Engineer: One tryptophan stands out on this target, a histidine phosphatase family protein. It sits on a helix within the binding site, and its large aromatic ring invites packing. Here are the two sequences, each numbered sequentially along its chain.
Target: MTRIVHLIRHGQSTFNLHYETTGEDPGHIDARLTELGLSQVEEARRRMAEEPVDLVIASPLTRALQTAHGVFGDRDVPVLVTCKHRERLESSCDVGRSPALLGADFPHWSFDHLADPWWHAGELDTRGLPYEPEDVFQERVRHFAEWVDARPETAIAVVGHGTFFRHLTGRWMNNCEVVSVRGPLVGAAETVV
Starting nanobody: QVQLVESGGGLVQAGGSLRLSCAASGSISSFDDGGWYRQAPGKQRELVATIYFEDFTLYADSVKGRFTISRDNAKNTVYLQMNSLKPEDTAVYYCRHIDFSGAGFYDYWGQGTQVTVSS

Here is the predicted structure of the unmutated complex.
Amino acid sequence: MTRIVHLIRHGQSTFNLHYETTGEDPGHIDARLTELGLSQVEEARRRMAEEPVDLVIASPLTRALQTAHGVFGDRDVPVLVTCKHRERLESSCDVGRSPALLGADFPHWSFDHLADPWWHAGELDTRGLPYEPEDVFQERVRHFAEWVDARPETAIAVVGHGTFFRHLTGRWMNNCEVVSVRGPLVGAAETVV
Amino acid sequence: QVQLVESGGGLVQAGGSLRLSCAASGSISSFDDGGWYRQAPGKQRELVATIYFEDFTLYADSVKGRFTISRDNAKNTVYLQMNSLKPEDTAVYYCRHIDFSGAGFYDYWGQGTQVTVSS
């Protein structure tokens, strides 16, 4: 049986909204969903309501957790939180929060397995951000794809981020867009028909 | 500085067993994923086994049922129990630690330990 993986980009965040209007980083550490973002999540919940899902894999960035909770929170499906597919650290919103702070906001999930910090912590760029180098990021994308491909579940939902999913699939996704991949994630971006 | 130190390799007769250990030294507090790879002379390095952060394991087909990967997070150590060894298992075995969190993506490799299985 061919596995299906549903990739779901988080709803609009406060960072997305501000950046789209100003072109500047507003300093929104671990940005939350906007009112529009919450509406997008509700629409994605309805779209996914009848789709079989055996496992939800969620990024620990707040916008992704809010999206996973809104889409799947009323379903009896396990949620696995992992930093493996967190957004490429390029902006303030890609800096995360400690497992303790996440646990306070999302008491239904466990964060005890996450390091503190679990986001990229390299050399600071000229903006003072620990910008994630391209080669480091691409290796992380590859490892994530290999891990998912090795899992036994037949229907997986992955709640994550635009730049990460573009490197995984070759496709840019809108907020709360759902892109379904049949077959392996490894090499999905390299297969153009 | 993080260093991976393999131990437990050596010479063994076919049908025998060895247990490889790979301990991380230095300031690393944990690792996310662990693995073992091997390389025979003149061949490409190949995956033997991986153990992921949630303890999900993956094995090469050639070792399934004979080898078992495990980990001890308190010791930052990954193990490979190798049973029913065959001459085809002769190789240098390398451990791998991957850390996705904290100070960047780190993909650490050990120096390797020789395993020789005599017929």
How does the starting design meet that tryptophan, and what else does it hold?

Analyst: The structures and the shifts in binding discussed here are all computed; none has been measured. In the starting model, the target's Trp147 meets three CDR2 residues of the binder: Tyr52 and Phe53 pack on it, while Glu54 packs on it, hydrogen-bonds to it and forms a salt bridge with target Arg151. Phe56 covers Ala150, Arg151 and Pro152. From CDR1, Asp33 pairs with target Lys84. In CDR3, Phe100 and Phe105 pack around target Arg140 and His143, and Gly102 makes backbone-to-backbone hydrogen bonds with Pro117 and Ala121. This design is the first incumbent, and each mutant is built on the incumbent of its moment.

Engineer: The first mutant carries E54I in CDR2 and G102S in CDR3. How does it fare?

Analyst: Predicted binding is reduced, and the incumbent stays. Glu54 has the salt bridge with Arg151 and the contacts with Trp147, while Gly102 has its backbone bonds. The mutant's pose is too uncertain to show what replaces them. Isoleucine has no charge to offer Arg151, which probably hurts, but the two substitutions can't be separated.

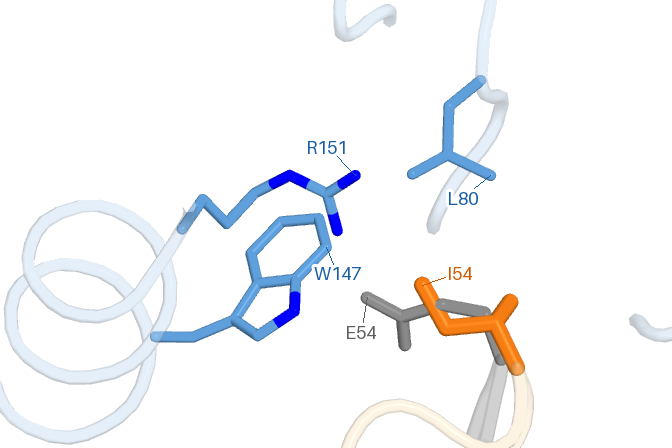
E54I, with the old side chain in gray, the new one in orange and target residues Leu80, Trp147 and Arg151 in blue, laid onto the earlier design's pose. The close-ups each come from a single predicted structure, whose polar contacts are dashed; the text goes by what most predictions agree on, which may be fewer bonds.

Engineer: Next come G102L and G104S, both in CDR3. What happens?

Analyst: Predicted affinity falls. Gly102 starts with backbone bonds to Pro117 and Ala121, and Gly104 only brushes His120 and Ala121. No reliable pose emerges for the mutant. Leucine is much bulkier than glycine, so crowding at 102 is a plausible cause, though G104S may contribute.

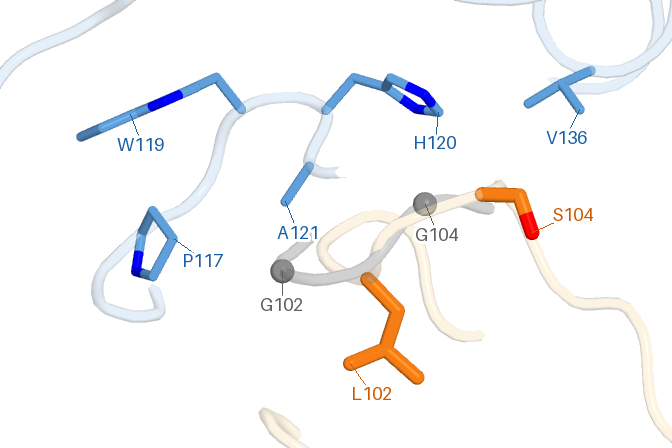
G102L and G104S beside target residues Pro117, Trp119, His120, Ala121 and Val136.

Engineer: And R96F with G102K, again in CDR3?

Analyst: This one also has reduced predicted binding. Arg96 has no steady target contact in the incumbent, whereas Gly102 holds its two backbone partners. The new contacts can't be read with confidence. Lysine brings a long, charged chain to a position that had none, and that may be the problem.

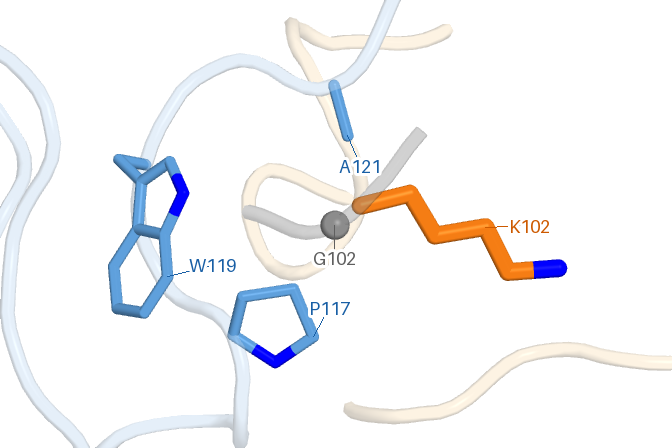
G102K beside target residues Pro117, Trp119 and Ala121, laid onto the earlier design's pose.

Engineer: G102T is a single substitution. Where does it land?

Analyst: Predicted binding drops here too, and with nothing else changed, the loss belongs to G102T. Glycine's backbone bonds to Pro117 and Ala121 are the contacts at stake, although the model doesn't settle on a pose for threonine. The likely reason is size: even a modest side chain may be too much here.

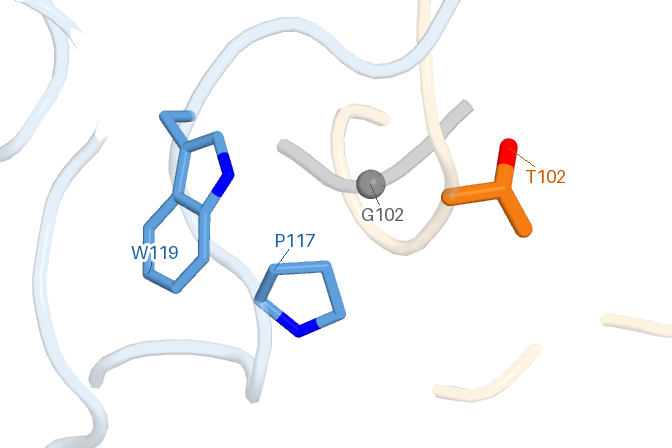
G102T beside target residues Pro117 and Trp119, laid onto the earlier design's pose.

Engineer: Now G102E together with D107E, toward the end of CDR3.

Analyst: Predicted affinity falls, so the starting design remains the incumbent. Gly102 again has the backbone bonds to lose. Asp107 lies near target Glu139, a like charge, and glutamate keeps that charge. With no dependable pose, the shares can't be divided; added bulk and charge at 102 may explain part of the drop.

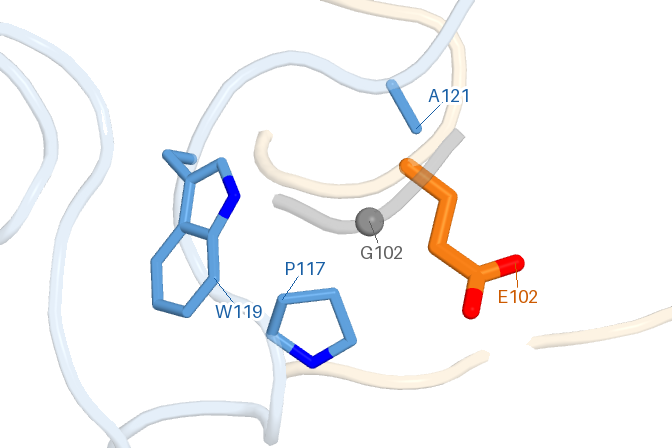
G102E beside target residues Pro117, Trp119 and Ala121.

Engineer: E54D in CDR2 is paired with F105V in CDR3. What is the verdict?

Analyst: Predicted binding is improved, and both substitutions carry forward. Asp54 keeps the salt bridge with Arg151 and packs on Leu80, but gives up Glu54's contacts with Trp147. Val105 still packs on Glu139 and Arg140 while leaving His143. Ala103 gains a backbone-to-backbone bond with Ala121. Keeping the acid preserves the charge pairing, but that doesn't explain a gain, and neither substitution can claim it alone.

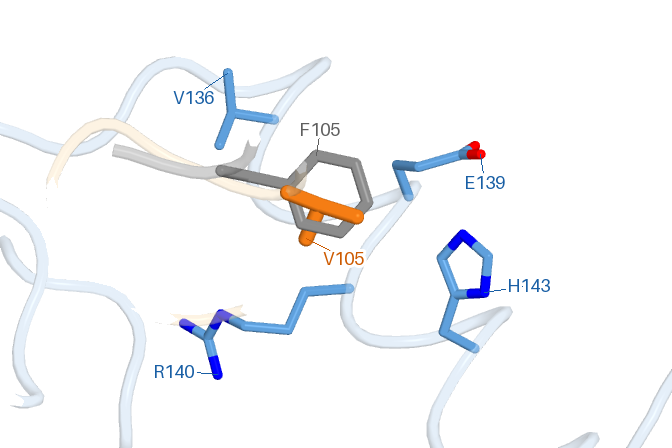
F105V beside target residues Val136, Glu139, Arg140 and His143.

Engineer: On that new incumbent, F53Y and F56W both alter CDR2 aromatics. What follows?

Analyst: Predicted binding is strongly reduced. Phe53 packs on Leu80, Thr82, Lys84, His113 and Trp147; Phe56 covers Ala150, Arg151 and Pro152. The mutant has no trustworthy pose. Both replacements stay aromatic, so the extra hydroxyl at 53 or the extra bulk at 56 may fit poorly, but the pair leaves open which matters.

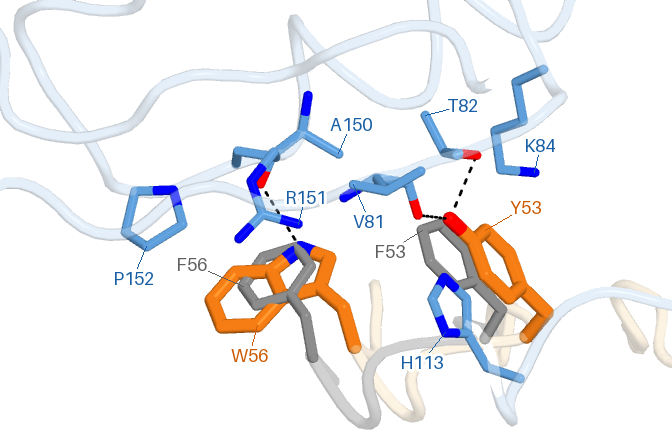
F53Y and F56W beside target residues Val81, Thr82, Lys84, His113, Ala150, Arg151 and Pro152.

Engineer: What about Y52L in CDR2 with V105Q in CDR3?

Analyst: Predicted affinity falls sharply. Tyr52 packs on Trp147, and Val105 on Glu139 and Arg140; what the new side chains do is unclear. Leucine lacks an aromatic ring to set against the tryptophan, which may be costly, while the part played by V105Q stays unresolved.

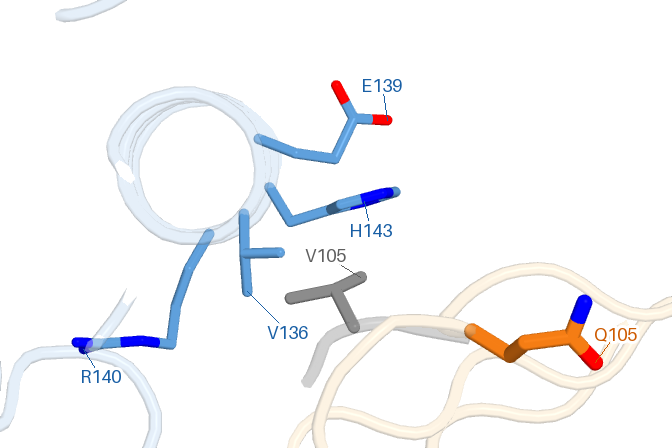
V105Q beside target residues Val136, Glu139, Arg140 and His143, laid onto the earlier design's pose.

Engineer: F56G strips a CDR2 side chain, and G102S returns in CDR3. The result?

Analyst: There is a large loss in predicted binding. Phe56 has its packing on Ala150, Arg151 and Pro152 to lose, and Gly102 its backbone bond with Ala121. The pose can't be trusted. Glycine offers no side chain to cover the helix end, a probable handicap, but G102S is changed alongside it.

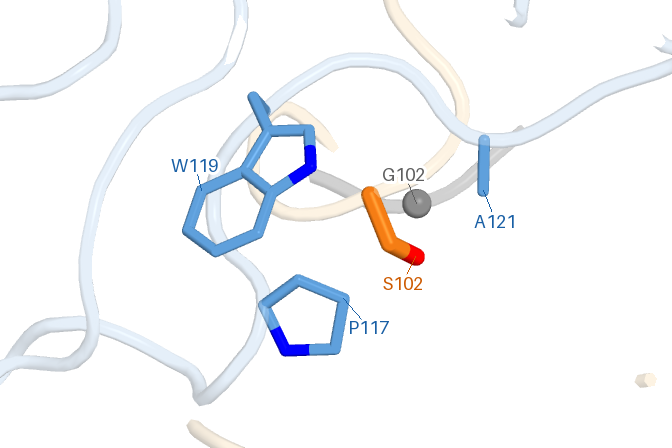
G102S beside target residues Pro117, Trp119 and Ala121.

Engineer: D54E restores the longer acid in CDR2, with F100L in CDR3. Does that move anything?

Analyst: Predicted binding is essentially unchanged, so the incumbent stays. Glu54 keeps the Arg151 salt bridge and Leu80, and regains packing and a hydrogen bond with Trp147. Leu100 keeps Lys84 and the backbone bond to Arg86 and adds Cys83, but leaves Arg140 and His143. Tyr106 picks up Arg86, Glu132 and Val136 as Val105 loses Glu139 and Arg140. These gains and losses may simply offset one another.

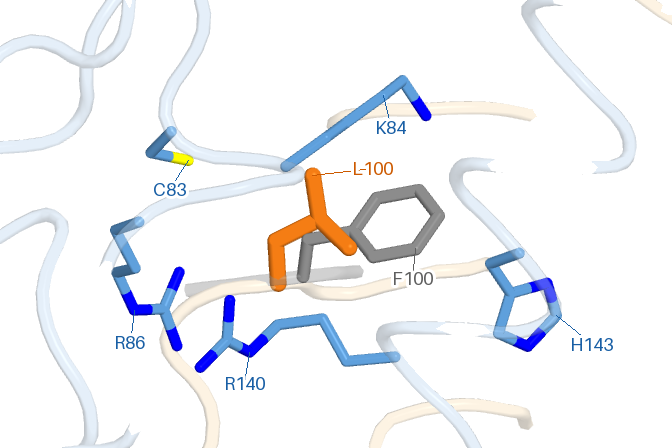
F100L beside target residues Cys83, Lys84, Arg86, Arg140 and His143.

Engineer: Then a triple: D33E in CDR1, with F53Q and D54W in CDR2.

Analyst: Predicted affinity falls steeply. The incumbent has Asp33 paired with Lys84, Phe53 packed across Leu80, Thr82, Lys84, His113 and Trp147, and Asp54 paired with Arg151. No firm pose shows their replacements. D54W removes a negative charge facing an arginine and F53Q swaps a greasy ring for a polar chain; either could hurt, and D33E can't be judged separately.

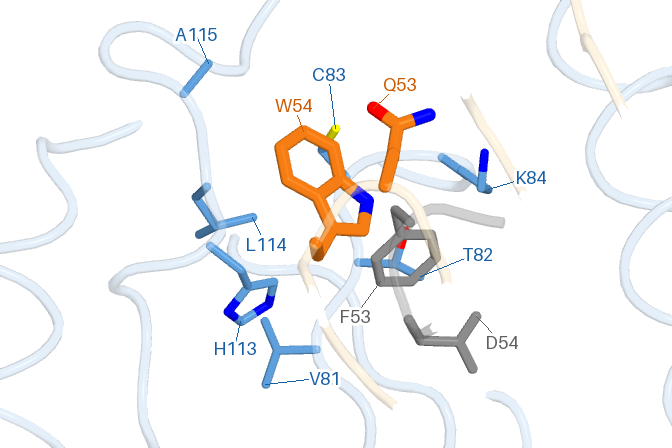
F53Q and D54W beside target residues Val81, Thr82, Cys83, Lys84, His113, Leu114 and Ala115.

Engineer: A103S stands alone in CDR3. How does it do?

Analyst: Predicted binding is improved, and the serine carries forward. On its own terms the exchange looks poor: Ala103's backbone bond with Ala121 gives way to a light touch. Elsewhere, Tyr106's side chain bonds to the backbone of Val136 and packs on Val136 and Glu139, while Val105 loses Glu139 and Arg140. Tyr106's new contacts may help, but the contacts don't fully account for the gain.

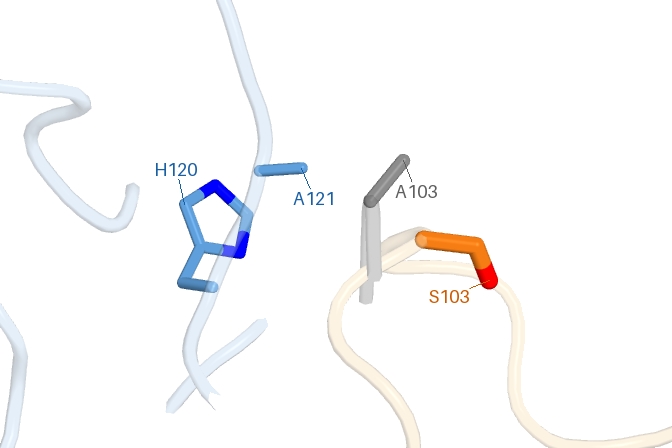
A103S beside target residues His120 and Ala121.

Engineer: The next mutant has F56T in CDR2 and G104D in CDR3. Which way does it go?

Analyst: Predicted affinity rises, and both substitutions join the incumbent. Thr56 leaves Pro152 but keeps Ala150 and Arg151, adds Trp147 and hydrogen-bonds to Arg151. Asp104 hydrogen-bonds to His120, where Gly104 made only slight contact. The whole pose shifts: Asp33 and Tyr52 reach His143, while Asp54 leaves Leu80, Phe100 leaves Lys84 and Tyr106 loses its bond to Val136. The new polar contacts may contribute, but credit stays shared.

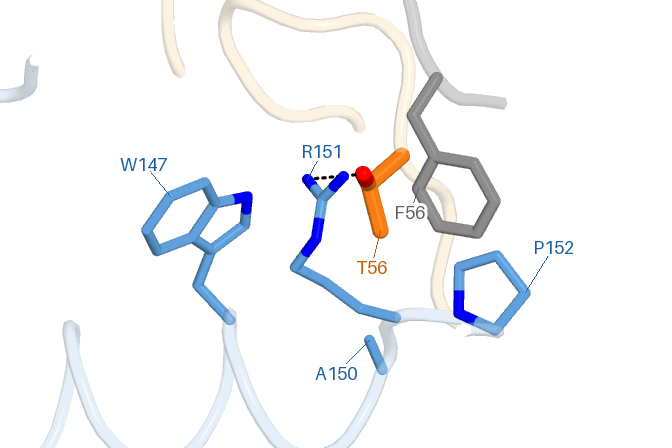
F56T beside target residues Trp147, Ala150, Arg151 and Pro152.

Engineer: Y52M and D54L in CDR2 come with Y106K in CDR3. And the outcome?

Analyst: Predicted binding is far lower. Tyr52 packs on His143 and Trp147; Asp54 holds Arg151 by a salt bridge and Trp147 by packing and a hydrogen bond; Tyr106 packs on Val136 and Glu139. The mutant's own contacts are too uncertain to read. Leucine can't replace aspartate's charge opposite Arg151, a likely part of the loss, though three positions change together.

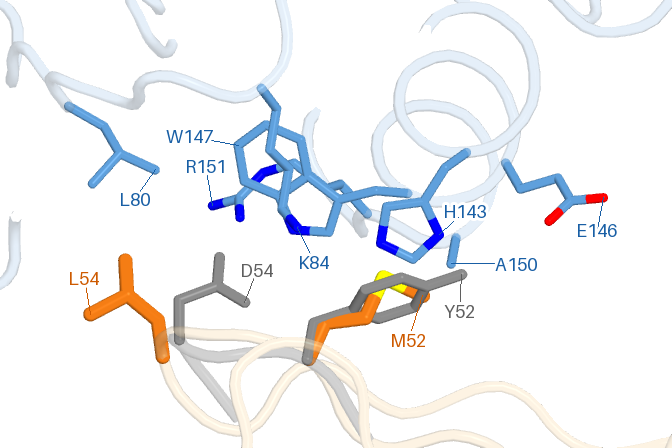
Y52M and D54L beside target residues Leu80, Lys84, His143, Glu146, Trp147, Ala150 and Arg151, laid onto the earlier design's pose.

Engineer: F100I and G102E both fall in CDR3. What do they do?

Analyst: They bring a large drop in predicted affinity, this time with contacts to compare. Ile100 keeps Arg140 and His143 but loses Val136, Glu139 and the backbone bond to Arg86. Glu102 loses the backbone bond with Ala121 and only grazes its surroundings. Ser101 leaves Trp118, and Tyr106 leaves Val136 and Glu139; Asp104 gaining Val136 is little compensation. Isoleucine is smaller than phenylalanine and not aromatic, which may weaken the packing, but G102E shares the blame.

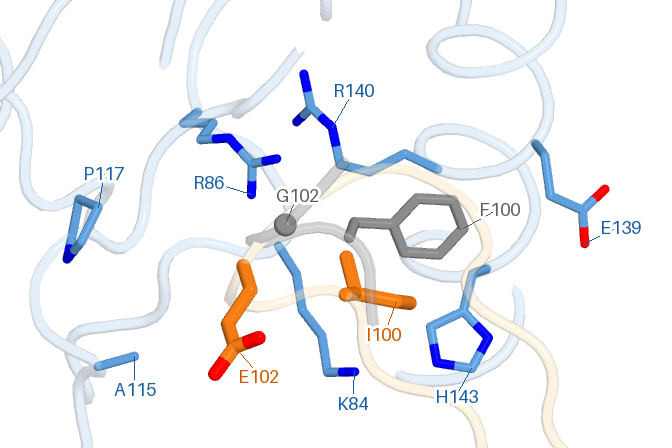
F100I and G102E beside target residues Lys84, Arg86, Ala115, Pro117, Glu139, Arg140 and His143.

Engineer: Now F31M and D32T in CDR1, with Y52F in CDR2.

Analyst: Predicted binding is improved, and all three carry forward. Phe31 had no steady contact; Met31 packs on Cys83, His113 and Leu114. Position 32 stays without one. Phe52 keeps His143 and Trp147 and adds Glu146, and Ser30's side chain bonds to the backbone of His113. Phe53 gives up Leu80 and His113. Methionine's greasy chain probably helps, but the gain belongs to the set.

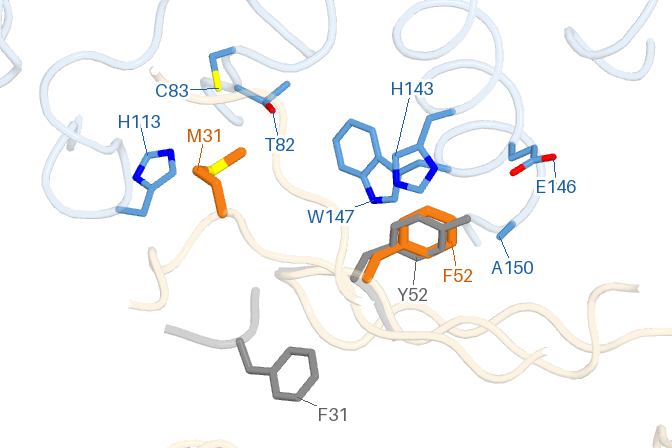
Y52F and F31M beside target residues Thr82, Cys83, His113, His143, Glu146, Trp147 and Ala150.

Engineer: S29L in CDR1 meets R96H in CDR3. What changes?

Analyst: Predicted affinity falls, so the incumbent holds. Arg96 now has a salt bridge with Glu139, despite sitting near the like-charged Arg142; His96 has no steady contact. Leu29 loses a faint touch on Ala115, Ser30 loses its bond to His113, and Phe52 leaves Glu146. Losing the Arg96 charge pair is a reasonable explanation, though S29L isn't excluded.

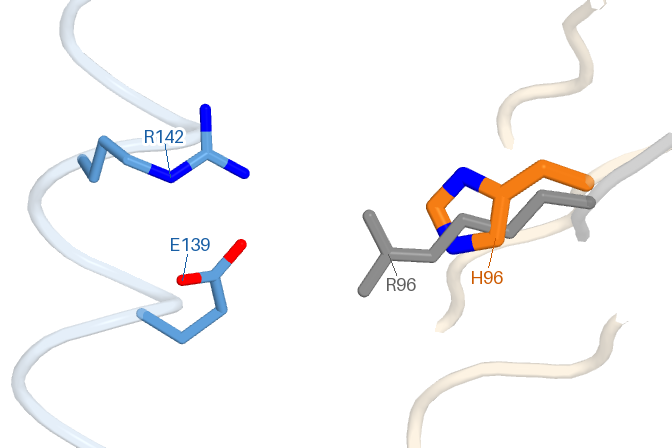
R96H beside target residues Glu139 and Arg142.

Engineer: And S29G with S103D?

Analyst: Predicted binding is reduced. Gly29 loses Ser29's faint touch on Ala115, and Asp103 still grazes Ala121 but no longer His120. Such small changes don't explain the result, and the pair can't be split.

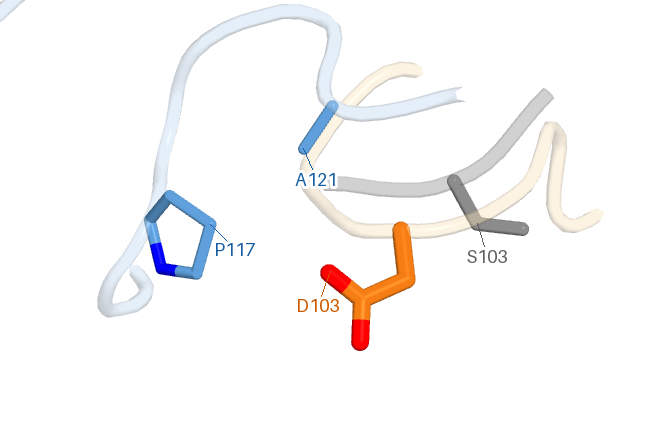
S103D beside target residues Pro117 and Ala121.

Engineer: Which design stands best overall?

Analyst: The incumbent from the F31M, D32T and Y52F mutant, which also carries E54D, F105V, A103S, F56T and G104D. Its predicted binding is far better than the starting design's, and its modelled interface is confident.
Final nanobody: QVQLVESGGGLVQAGGSLRLSCAASGSISSMTDGGWYRQAPGKQRELVATIFFDDTTLYADSVKGRFTISRDNAKNTVYLQMNSLKPEDTAVYYCRHIDFSGSDVYDYWGQGTQVTVSS

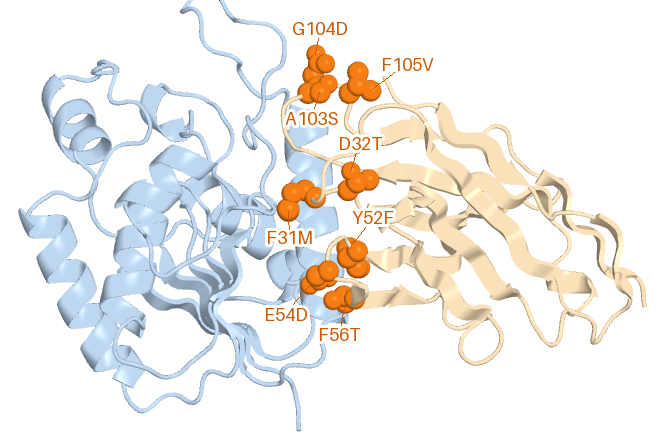
The whole final complex, with the target in pale blue, the binder in pale orange and the side chains that differ from the start as orange spheres.

Engineer: What does this target want from a binder, then?

Analyst: Around Trp147 and Arg151, the predictions favor an aromatic at 52 and an acid at 54. Tyrosine and phenylalanine both serve at 52, while mutants with leucine or methionine there do badly. Aspartate and glutamate both keep the Arg151 salt bridge, and every mutant with an uncharged residue at 54 loses predicted binding. Phenylalanine is the safe choice at 53, and threonine works at 56 alongside Asp104. All of these were tested in company, so the evidence is suggestive.

Engineer: And the rest of the interface?

Analyst: Keep glycine at 102. Serine, leucine, lysine, threonine and glutamate all accompany losses, and threonine does so alone. Keep Asp33 for Lys84 and His143, Arg96 for Glu139, and a large hydrophobic at 100 for the Arg140 and His143 region: phenylalanine is best supported, leucine came out even in a pair, and isoleucine appears only in a poor one. Tyr106 is worth keeping for Val136 and Glu139, and methionine at 31 suits Cys83 and Leu114. Serine at 103 is favored on its own evidence, even though its contacts don't fully say why. Above all, avoid side chains at 102 and the loss of the acid at 54.